# Designing an antibody Fv against a YugN-like protein

The target is a YugN-like family protein from Sporosarcina.

Target sequence: MDFVNTGIEELAVSLIDLEEIAKRYDLILAGQWDYERVTFDKKYTVSEGIYYLRVYGLTPNGDVGKNEAVIEFITPQLGKHYYPHGVEYGDDEFYPSFVVNDCKKTLAGLVKDLQTLNLKK

Starting Fv, numbered sequentially along each chain: VH: QVQLVQSGAEVKKPGSSVKVSCKASGGTDKKYFIHWVRQAPGQGLEWMGEIYLANGGTDYNQRFKGRVTITADESTSTAYMELSSLRSEDTAVYYCARFSVDEELFTIDIWGQGTLVTVSS VL: DIVMTQTPLSLSVTPGQPASISCRSSQSLLTSYGDDDLHWYLQKPGQSPQLLIYEASNRASGVPDRFSGSGSGTDFTLKISRVEAEDVGVYYCMQDMGSPYTFGQGTKLEIK

Modelled complex:
């Protein structure tokens, strides 16, 4: 499930600021896929299963391994974990409305806090 | 403006079934849940379950599991709630209500007009 | 299931006077980022419920500023600073932190 209209795609922030703010919302650095990409995940363990909200960060001009790297964003996603196959982010998966609502609030809070640190005009 | 329009009142015998419809109109958003909530005469509100309109995924209040079936027709923006094995205590007004994924409101916000179902012997 | 308990179950108020309604949850509704999954609805006589307050303290669109919500965690309060005749109905608190969604018993507000 994609979360559109959050405002996150209009932001650019330093990686050090992003990591500090994201942890307030239980978004934990999940991986650096390469020097250009980071992901932050929030885990949900509920009776319906295990779910992850993923915030995708890109650094078009920087090394993701540097704290001063500038991070831009793509559309965040909610996915369901299937052991051992991984996480499925498709719209054909059932996501409970209370999990979806928590994701919306998480992203709204994250975006609000990041706006004060936004490096774009 | 989005509106939820429900089917008309019904009178049913014990042991039969009822199917109530809820049509969404006046909006372009397709990423929403329809919740079903009932109210017995002179009593409070009771959540019955939900459906995600786009894929038909459902979650039920365990109190109604086995007697309630919630379905949707995305092409007509219509959700349905069917309650089987009706008893006199199922006499109630049945409401549908909407939760949007992409709107900036973080709970159910729009309610249908309600459908009175009367179960009498 | 999260149990929601409202007090009082009935209020009779002289017009222009304040009213206060309490809602308690059997577990914390506070999220990790500081918002509460607690909402207030008003059901006027013969009508569907309508959203009044969301996330404990935010007024829904078109709701007069005489309505305010407060509280966090397990204890929440709805206040009407000056009751008007149009405020008559049943007030419900609701949680959507987890399935099933649950409502308080309702508080009936009447005019003396």
């Amino acid at each position: 499930m994609d979360f559109v209209n959050t405002g996150i795609e209009e932001l650019a922030v330093s990686l050090i600021d992003l990591e500090e703010i994201a942890k307030r919302y239980d978004l934990i650095l999940a991986g650096q896929w390469d020097y250009e990409r980071v992901t932050f995940d929030k885990k949900y363990t509920v009776s319906e299963g295990i779910y992850y909200l993923r915030v995708y960060g890109l650094t078009p001009n920087g090394d993701v391994g540097k704290n001063e790297a500038v991070i831009e964003f793509i559309t965040p996603q909610l996915g369901k974990h299937y052991y051992p196959h991984g996480v499925e982010y498709g719209d054909d998966e059932f996501y409970p409305s209370f999990v979806v609502n928590d994701c919306k609030k998480t992203l709204a809070g994250l975006v609000k806090d990041l706006q004060t640190l936004n490096l774009k005009k | 403006q989005v509106q939820l329009v429900q089917s008309g009142a019904e009178v049913k015998k014990p042991g039969s079934s009822v199917k109530v419809s809820c049509k969404a109109s006046g909006g372009t958003d397709k990423k929403y849940f329809i919740h079903w909530v009932r109210q017995a005469p002179g009593q409070g509100l009771e959540w019955m379950g939900e459906i995600y309109l786009a894929n038909g995924g459902t979650d039920y209040n365990q109190r109604f599991k086995g007697r309630v079936t919630i379905t949707a027709d995305e092409s007509t923006s219509t959700a349905y709630m069917e309650l089987s094995s009706l008893r006199s205590e199922d006499t109630a007004v049945y409401y549908c209500a909407r939760f949007s994924v992409d709107e900036e409101l973080f709970t159910i916000d729009i309610w249908g007009q309600g459908t009175l179902v009367t179960v009498s012997s | 299931d999260i149990v929601m308990t409202q007090t009082p179950l009935s209020l009779s108020v002289t017009p222009g006077q304040p009213a206060s309604i309490s809602c308690r949850s059997s577990q914390s509704l506070l999220t990790s980022y500081g918002d509460d999954d607690l909402h207030w609805y008003l059901q006027k006589p013969g009508q569907s419920p309508q959203l009044l307050i969301y996330e404990a303290s935010n007024r829904a669109s078109g709701v007069p500023d005489r309505f305010s919500g407060s509280g966090s965690g397990t204890d929440f309060t709805l206040k009407i600073s000056r009751v008007e005749a149009e405020d008559v109905g049943v007030y419900y608190c609701m949680q959507d932190m987890g399935s099933p969604y649950t409502f308080g018993q309702g508080t009936k507000l009447e005019i003396k």

All structures and outcomes here are computed predictions rather than measurements, and real binding may differ.

## Loops facing the target's N-terminus and helices

The first variant, heavy-chain Y52R, is expected to be a far weaker binder than the starting design. Heavy-chain Tyr52 rests against target Met1, whereas the arginine variant has no reliably predicted binding arrangement. A flexible, charged side chain is probably a poor replacement for a ring beside nonpolar methionine. The starting design remains the template, the best design so far, on which each new variant is built.

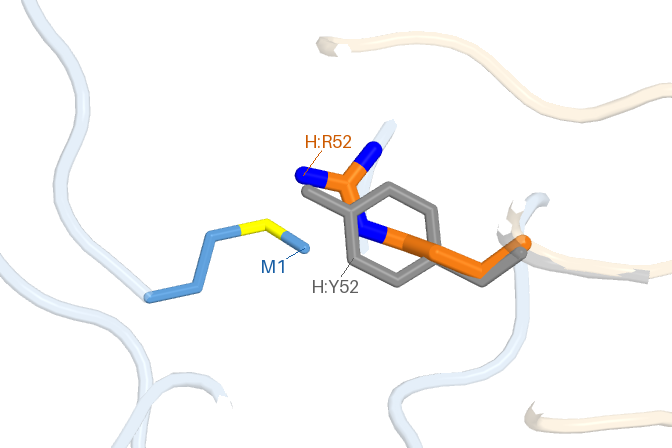
Heavy-chain Y52R is overlaid on the template's pose, with the old side chain in gray, the new one in orange and target Met1 in blue. Here and below, any dashes link polar atoms that lie close in one sampled model; the description keeps to bonds found in a majority of the models.

Together, heavy-chain S100N and D102S are predicted to destabilize the complex greatly. In the template, heavy-chain Ser100 hydrogen-bonds through its backbone to target Lys104, and heavy-chain Asp102 touches target Val4. The variant cannot be placed with confidence. Its loop shape may have changed, but neither substitution can be singled out.

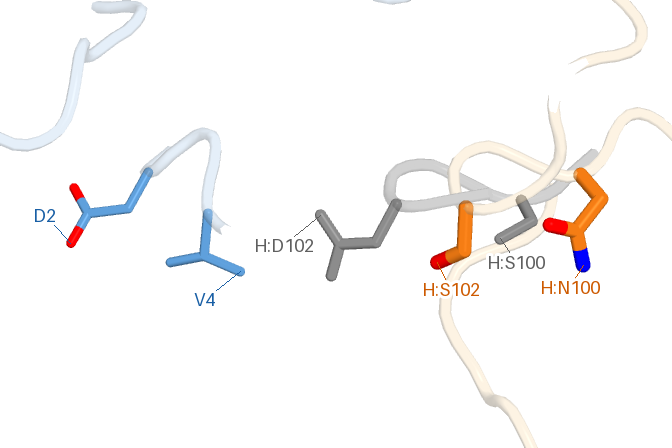
Heavy-chain S100N and D102S are shown with target Asp2 and Val4.

Pairing heavy-chain E103W with light-chain S99L is expected to give a much weaker binder. The backbone of heavy-chain Glu103 bonds to target Lys104, and light-chain Ser99 lies against target Phe98. Both replacements are larger and more hydrophobic, so crowding is plausible, though the new structure is too uncertain to show it.

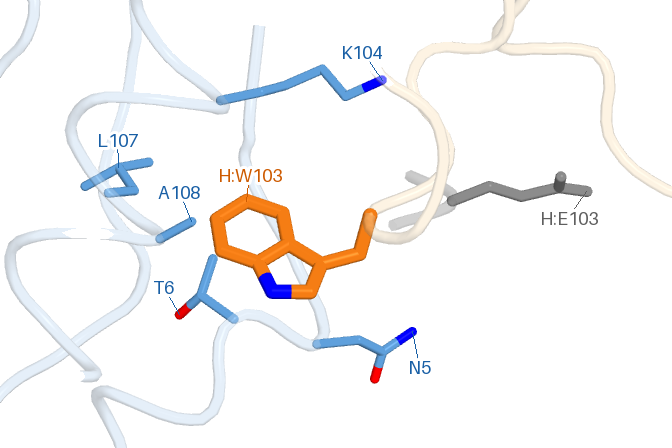
Heavy-chain E103W is shown with target Asn5, Thr6, Lys104, Leu107 and Ala108.

Heavy-chain Y52H with light-chain Y33H is predicted to destabilize the complex severely. The heavy-chain tyrosine covers target Met1, while the light-chain one meets target Tyr25, Asp102 and Lys105. Histidine's smaller, more polar ring may fill either site less well, but no dependable pose emerges to test that idea.

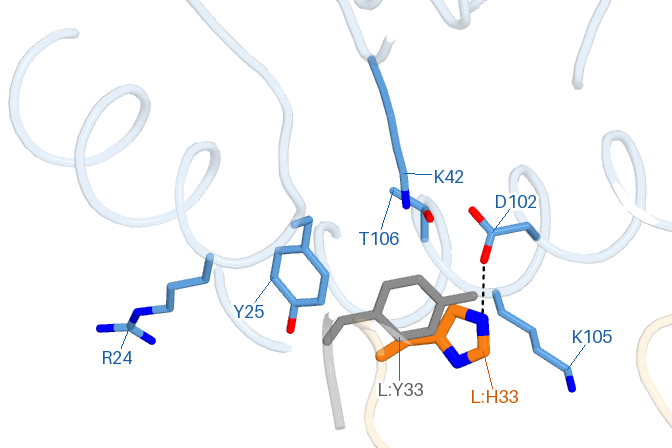
Light-chain Y33H appears among target residues including Tyr25, Asp102 and Lys105.

## Position 33 in the two CDR1 loops

With heavy-chain F33Y, the Fv is expected to be a stronger binder. The phenylalanine contacts target Pro96, Ser97 and Val100. Tyrosine trades Pro96 for target Phe94 and adds a hydrogen bond to the backbone of target Tyr95, while heavy-chain Glu50 and Tyr52 also settle against Phe94. The added hydroxyl probably anchors the ring without sacrificing aromatic packing. This variant becomes the template.

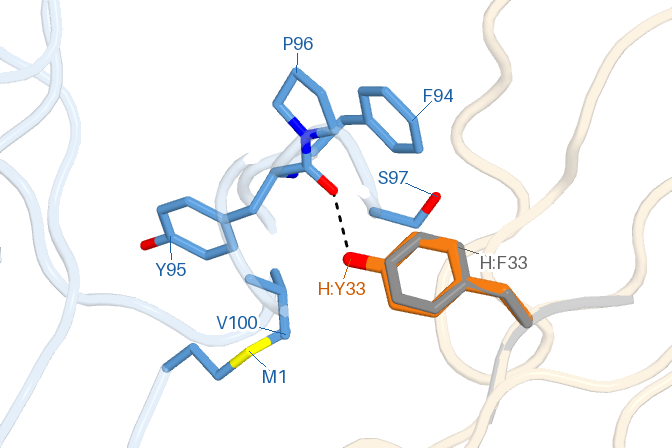
Heavy-chain F33Y is shown with target Met1, Phe94 through Ser97, and Val100.

A variant carrying light-chain Y33F and G98I is expected to be a weaker binder than the new template. Phenylalanine keeps the tyrosine's partners and adds target Thr106, while isoleucine, like the glycine before it, only grazes target Phe98. These contacts do not explain the decline.

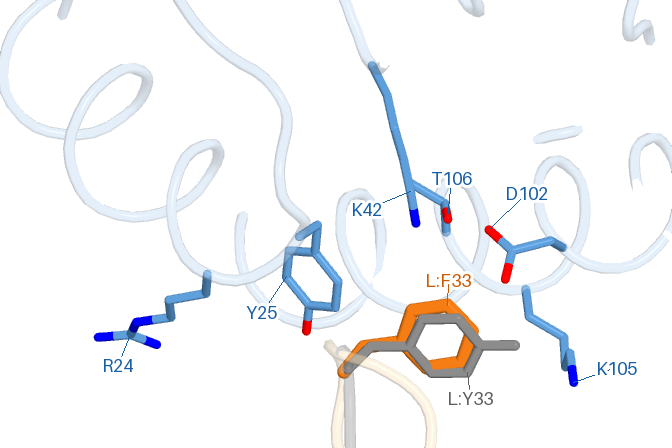
Light-chain Y33F appears with target residues including Tyr25, Asp102, Lys105 and Thr106.

Combining heavy-chain Y33L and N55D is predicted to destabilize the complex sharply, and leaves the Fv's placement uncertain. Leucine cannot reproduce the tyrosine's hydrogen bond to target Tyr95. Heavy-chain Asn55 bonds to the backbone of target Asp91 and Glu93, an acidic stretch that could repel aspartate. Either change could be responsible.

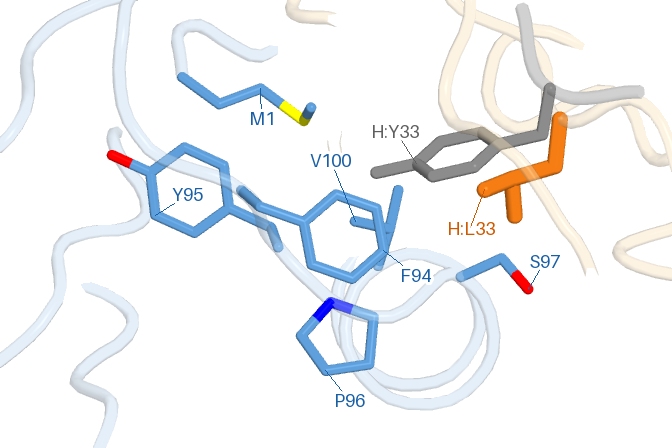
Heavy-chain Y33L is overlaid on the template's pose near target Phe94, Tyr95, Ser97 and Val100.

## The CDR3 loops along the target helix

Heavy-chain F106R plus light-chain S32E is expected to make a far weaker binder. Arginine retains the phenylalanine's backbone bond to target Asn101 and its contact with target Lys104 and Lys105, but brings positive charge to those lysines. The new glutamate forms a salt bridge with target Lys42, yet replaces serine's hydrogen bond to target Asp26 with a close approach of like charges. Light-chain Glu55 also stops packing against Lys105. Repulsion at either substituted site may outweigh the new bridge.

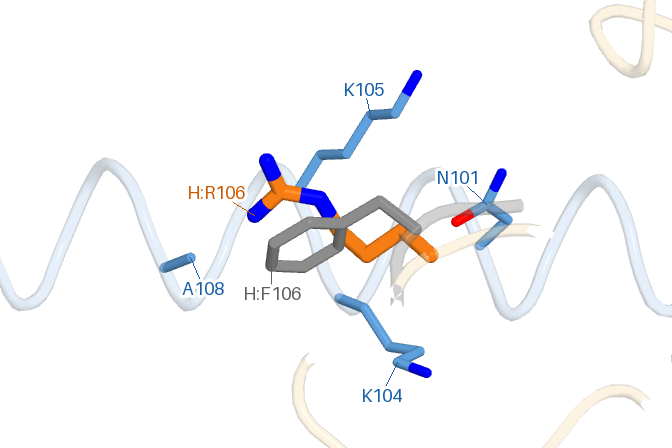
Heavy-chain F106R is shown with target Asn101, Lys104, Lys105 and Ala108.

Heavy-chain L105G is predicted to leave stability about the same. Leucine and glycine both reach target Lys104 through a backbone hydrogen bond, which suggests that the side chain contributes little. The template keeps leucine.

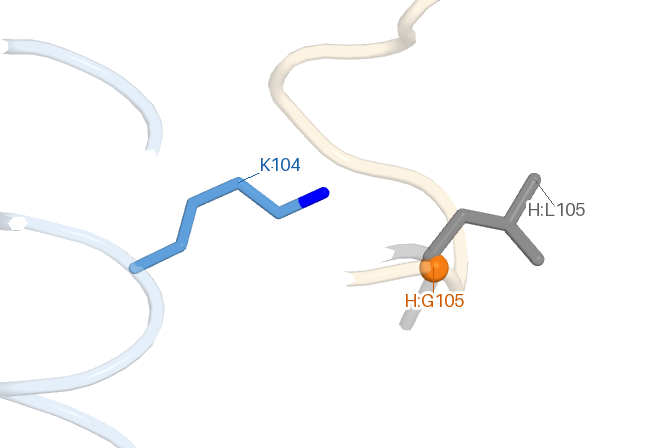
Heavy-chain L105G is shown beside target Lys104.

A weaker binder is expected from heavy-chain V101G. Valine nestles against target Met1, Phe3 and Val100, whereas glycine makes no lasting contact. Nearby, heavy-chain Lys31 loses its bond to target Asp2, heavy-chain Tyr33 leaves target Val100, and heavy-chain Tyr52 leaves target Met1. The valine seems both to fill a hydrophobic patch and to support its neighbors.

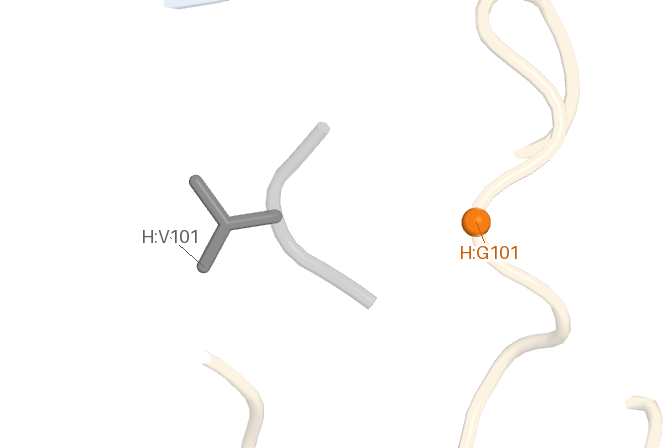
Heavy-chain V101G is shown with the template laid onto the variant's pose, with no target residue close enough to draw.

The light-chain Y101F variant is expected to bind about as well as the template. The ring stays against target Phe98, but the hydrogen bonds to target Ser97 and the Phe98 backbone disappear. They may add little because polar groups give up bonds to water in forming them. The template keeps tyrosine.

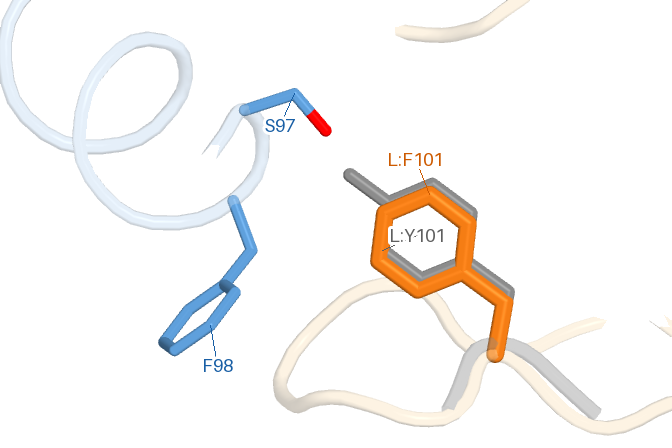
Light-chain Y101F is shown with target Ser97 and Phe98.

Little change in stability is predicted for heavy-chain F106Y. Either ring lies along target Lys104 and Lys105, and the backbone bond to target Asn101 persists. The hydroxyl gains no target partner, and the substitution is not carried forward.

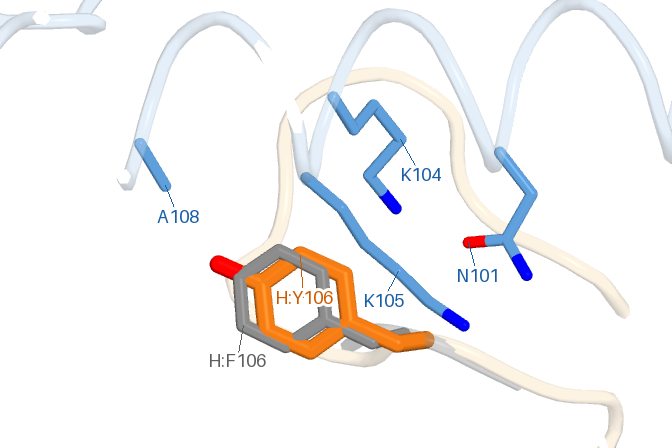
Heavy-chain F106Y is shown with target Asn101, Lys104, Lys105 and Ala108.

## Polar contacts of the CDR1 and CDR2 loops

Heavy-chain N55D with light-chain Y33F is predicted to destabilize the complex greatly. The template's asparagine bonds to the backbone of target Asp91 and Glu93, and its tyrosine meets target Tyr25, Asp102 and Lys105, but the variant's contacts cannot be assigned reliably. Because Y33F appeared earlier in a milder decline and both N55D variants fare very poorly, suspicion falls on the aspartate, although it is not tested alone.

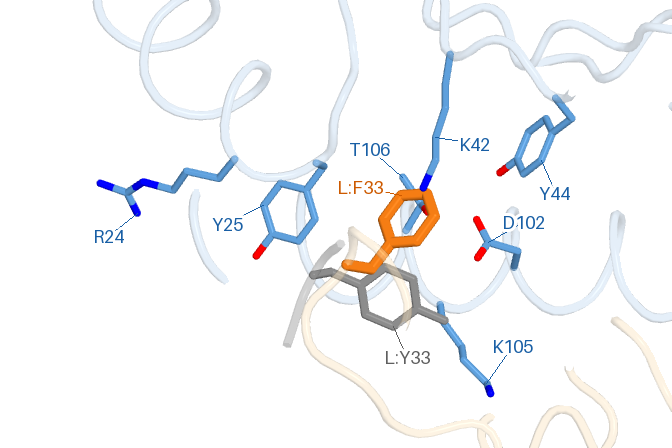
Light-chain Y33F is overlaid on the template's pose near target Tyr25, Lys42, Asp102 and Lys105.

Heavy-chain K31R with light-chain Y33N is predicted to stabilize the complex. Arginine preserves lysine's bond to the backbone of target Asp2. Asparagine gives up target Asp102, stays against target Tyr25 and Lys105, and gains hydrogen bonds to target Lys42 and Thr106. Elsewhere, packing is lost between heavy-chain Tyr33 and target Val100, and between light-chain Glu55 and target Lys105. The new hydrogen bonds may help, but the two substitutions cannot be credited separately. Both enter the template.

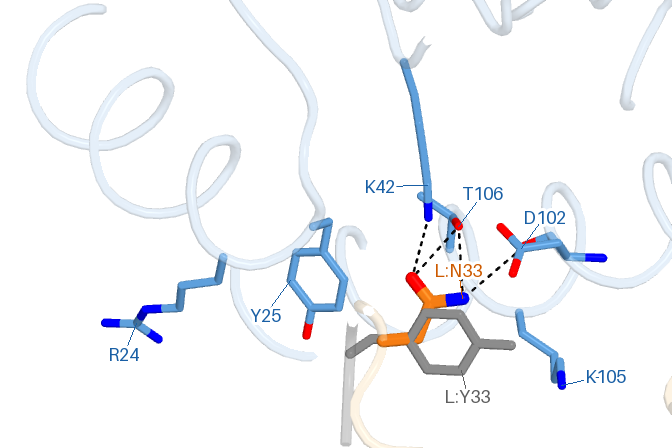
Light-chain Y33N appears with target residues including Tyr25, Lys42, Lys105 and Thr106.

## Heavy-chain CDR2 and target Phe94

Heavy-chain G57K is expected to be neither a stronger nor a weaker binder than this template. Lysine leans on target Phe94, which glycine hardly reaches, and heavy-chain Tyr33 regains target Val100. However, heavy-chain Tyr33 and Tyr52 lose Phe94, and heavy-chain Glu50 no longer packs against target Ser97. Gains and losses appear to cancel, and glycine stays.

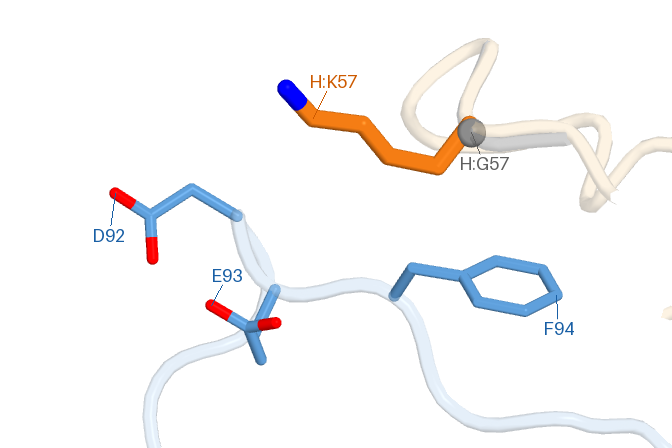
Heavy-chain G57K is shown with target Asp92, Glu93 and Phe94.

The heavy-chain E50Q substitution is predicted to destabilize the complex. Glutamine keeps glutamate's contact with target Phe94 and its hydrogen bonds to target Ser97, but loses the packing against that serine, while heavy-chain Tyr33 gains packing against target Tyr95. A charged carboxylate may accept those bonds more strongly than a neutral amide does.

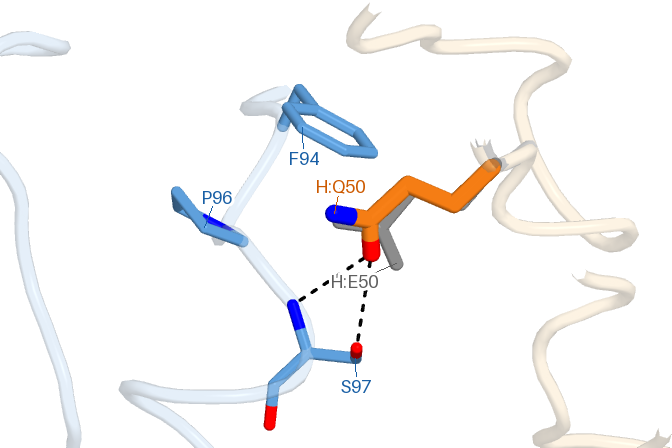
Heavy-chain E50Q is shown with target Phe94, Pro96 and Ser97.

Heavy-chain Y52E is expected to yield a far weaker binder. Tyrosine spans target Met1 and Phe94, whereas glutamate only brushes target Val4, and the Fv shifts. Heavy-chain Arg31 moves from target Asp2 to Asn5, and heavy-chain Tyr33 leaves target Phe94 and Tyr95 for Lys104. Since either charge fares poorly at position 52, as does the variant containing histidine, the broad tyrosine ring is probably what matters.

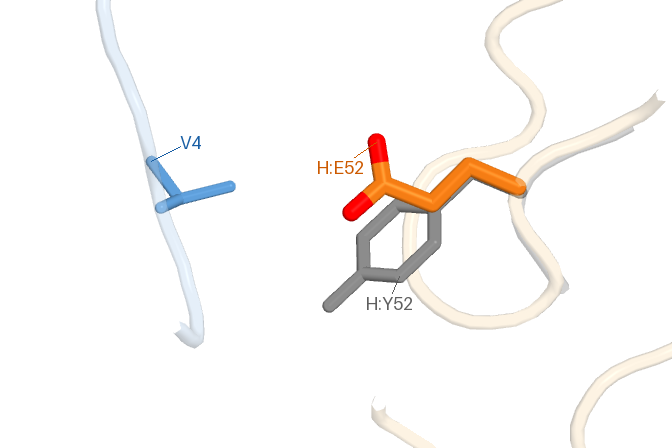
Heavy-chain Y52E is shown near target Val4, with the template laid onto the variant's pose.

## The interface as a whole

The best design carries heavy-chain K31R and F33Y with light-chain Y33N. It is expected to be a far stronger binder than the starting design, and its interface is predicted with confidence.

Final sequence: VH: QVQLVQSGAEVKKPGSSVKVSCKASGGTDKRYYIHWVRQAPGQGLEWMGEIYLANGGTDYNQRFKGRVTITADESTSTAYMELSSLRSEDTAVYYCARFSVDEELFTIDIWGQGTLVTVSS VL: DIVMTQTPLSLSVTPGQPASISCRSSQSLLTSNGDDDLHWYLQKPGQSPQLLIYEASNRASGVPDRFSGSGSGTDFTLKISRVEAEDVGVYYCMQDMGSPYTFGQGTKLEIK

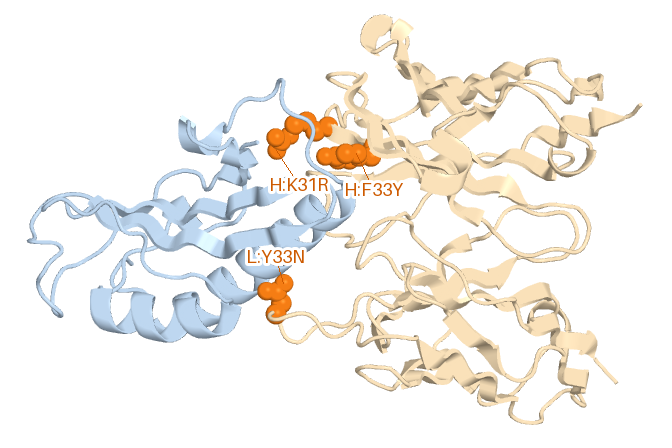
The final complex is shown with the target in pale blue, the binder in pale orange and the side chains that differ from the start as orange spheres.

Around target Phe94 to Ser97, the predictions favor tyrosine at heavy-chain 33, for packing and a bond to the target backbone, and glutamate at heavy-chain 50. Near target Met1, they favor tyrosine at heavy-chain 52 and hydrophobic valine at heavy-chain 101. Arginine at heavy-chain 31 and a small, hydrogen-bonding asparagine at light-chain 33 are favored as a pair.

In the modelled complex, the heavy-chain CDR3 backbone holds target Lys104, while light-chain Asp37 and Glu55 form salt bridges with target Lys105. Either phenylalanine or tyrosine suits heavy-chain 106 and light-chain 101, and heavy-chain 57 and 105 tolerate the substitutions tried.

The predictions argue against putting a charge at heavy-chain 52, neutralizing heavy-chain 50 or removing the side chain at heavy-chain 101. With less certainty, because the evidence comes from paired substitutions, they also discourage placing like charges together: an acid at heavy-chain 55 or light-chain 32, or arginine at heavy-chain 106.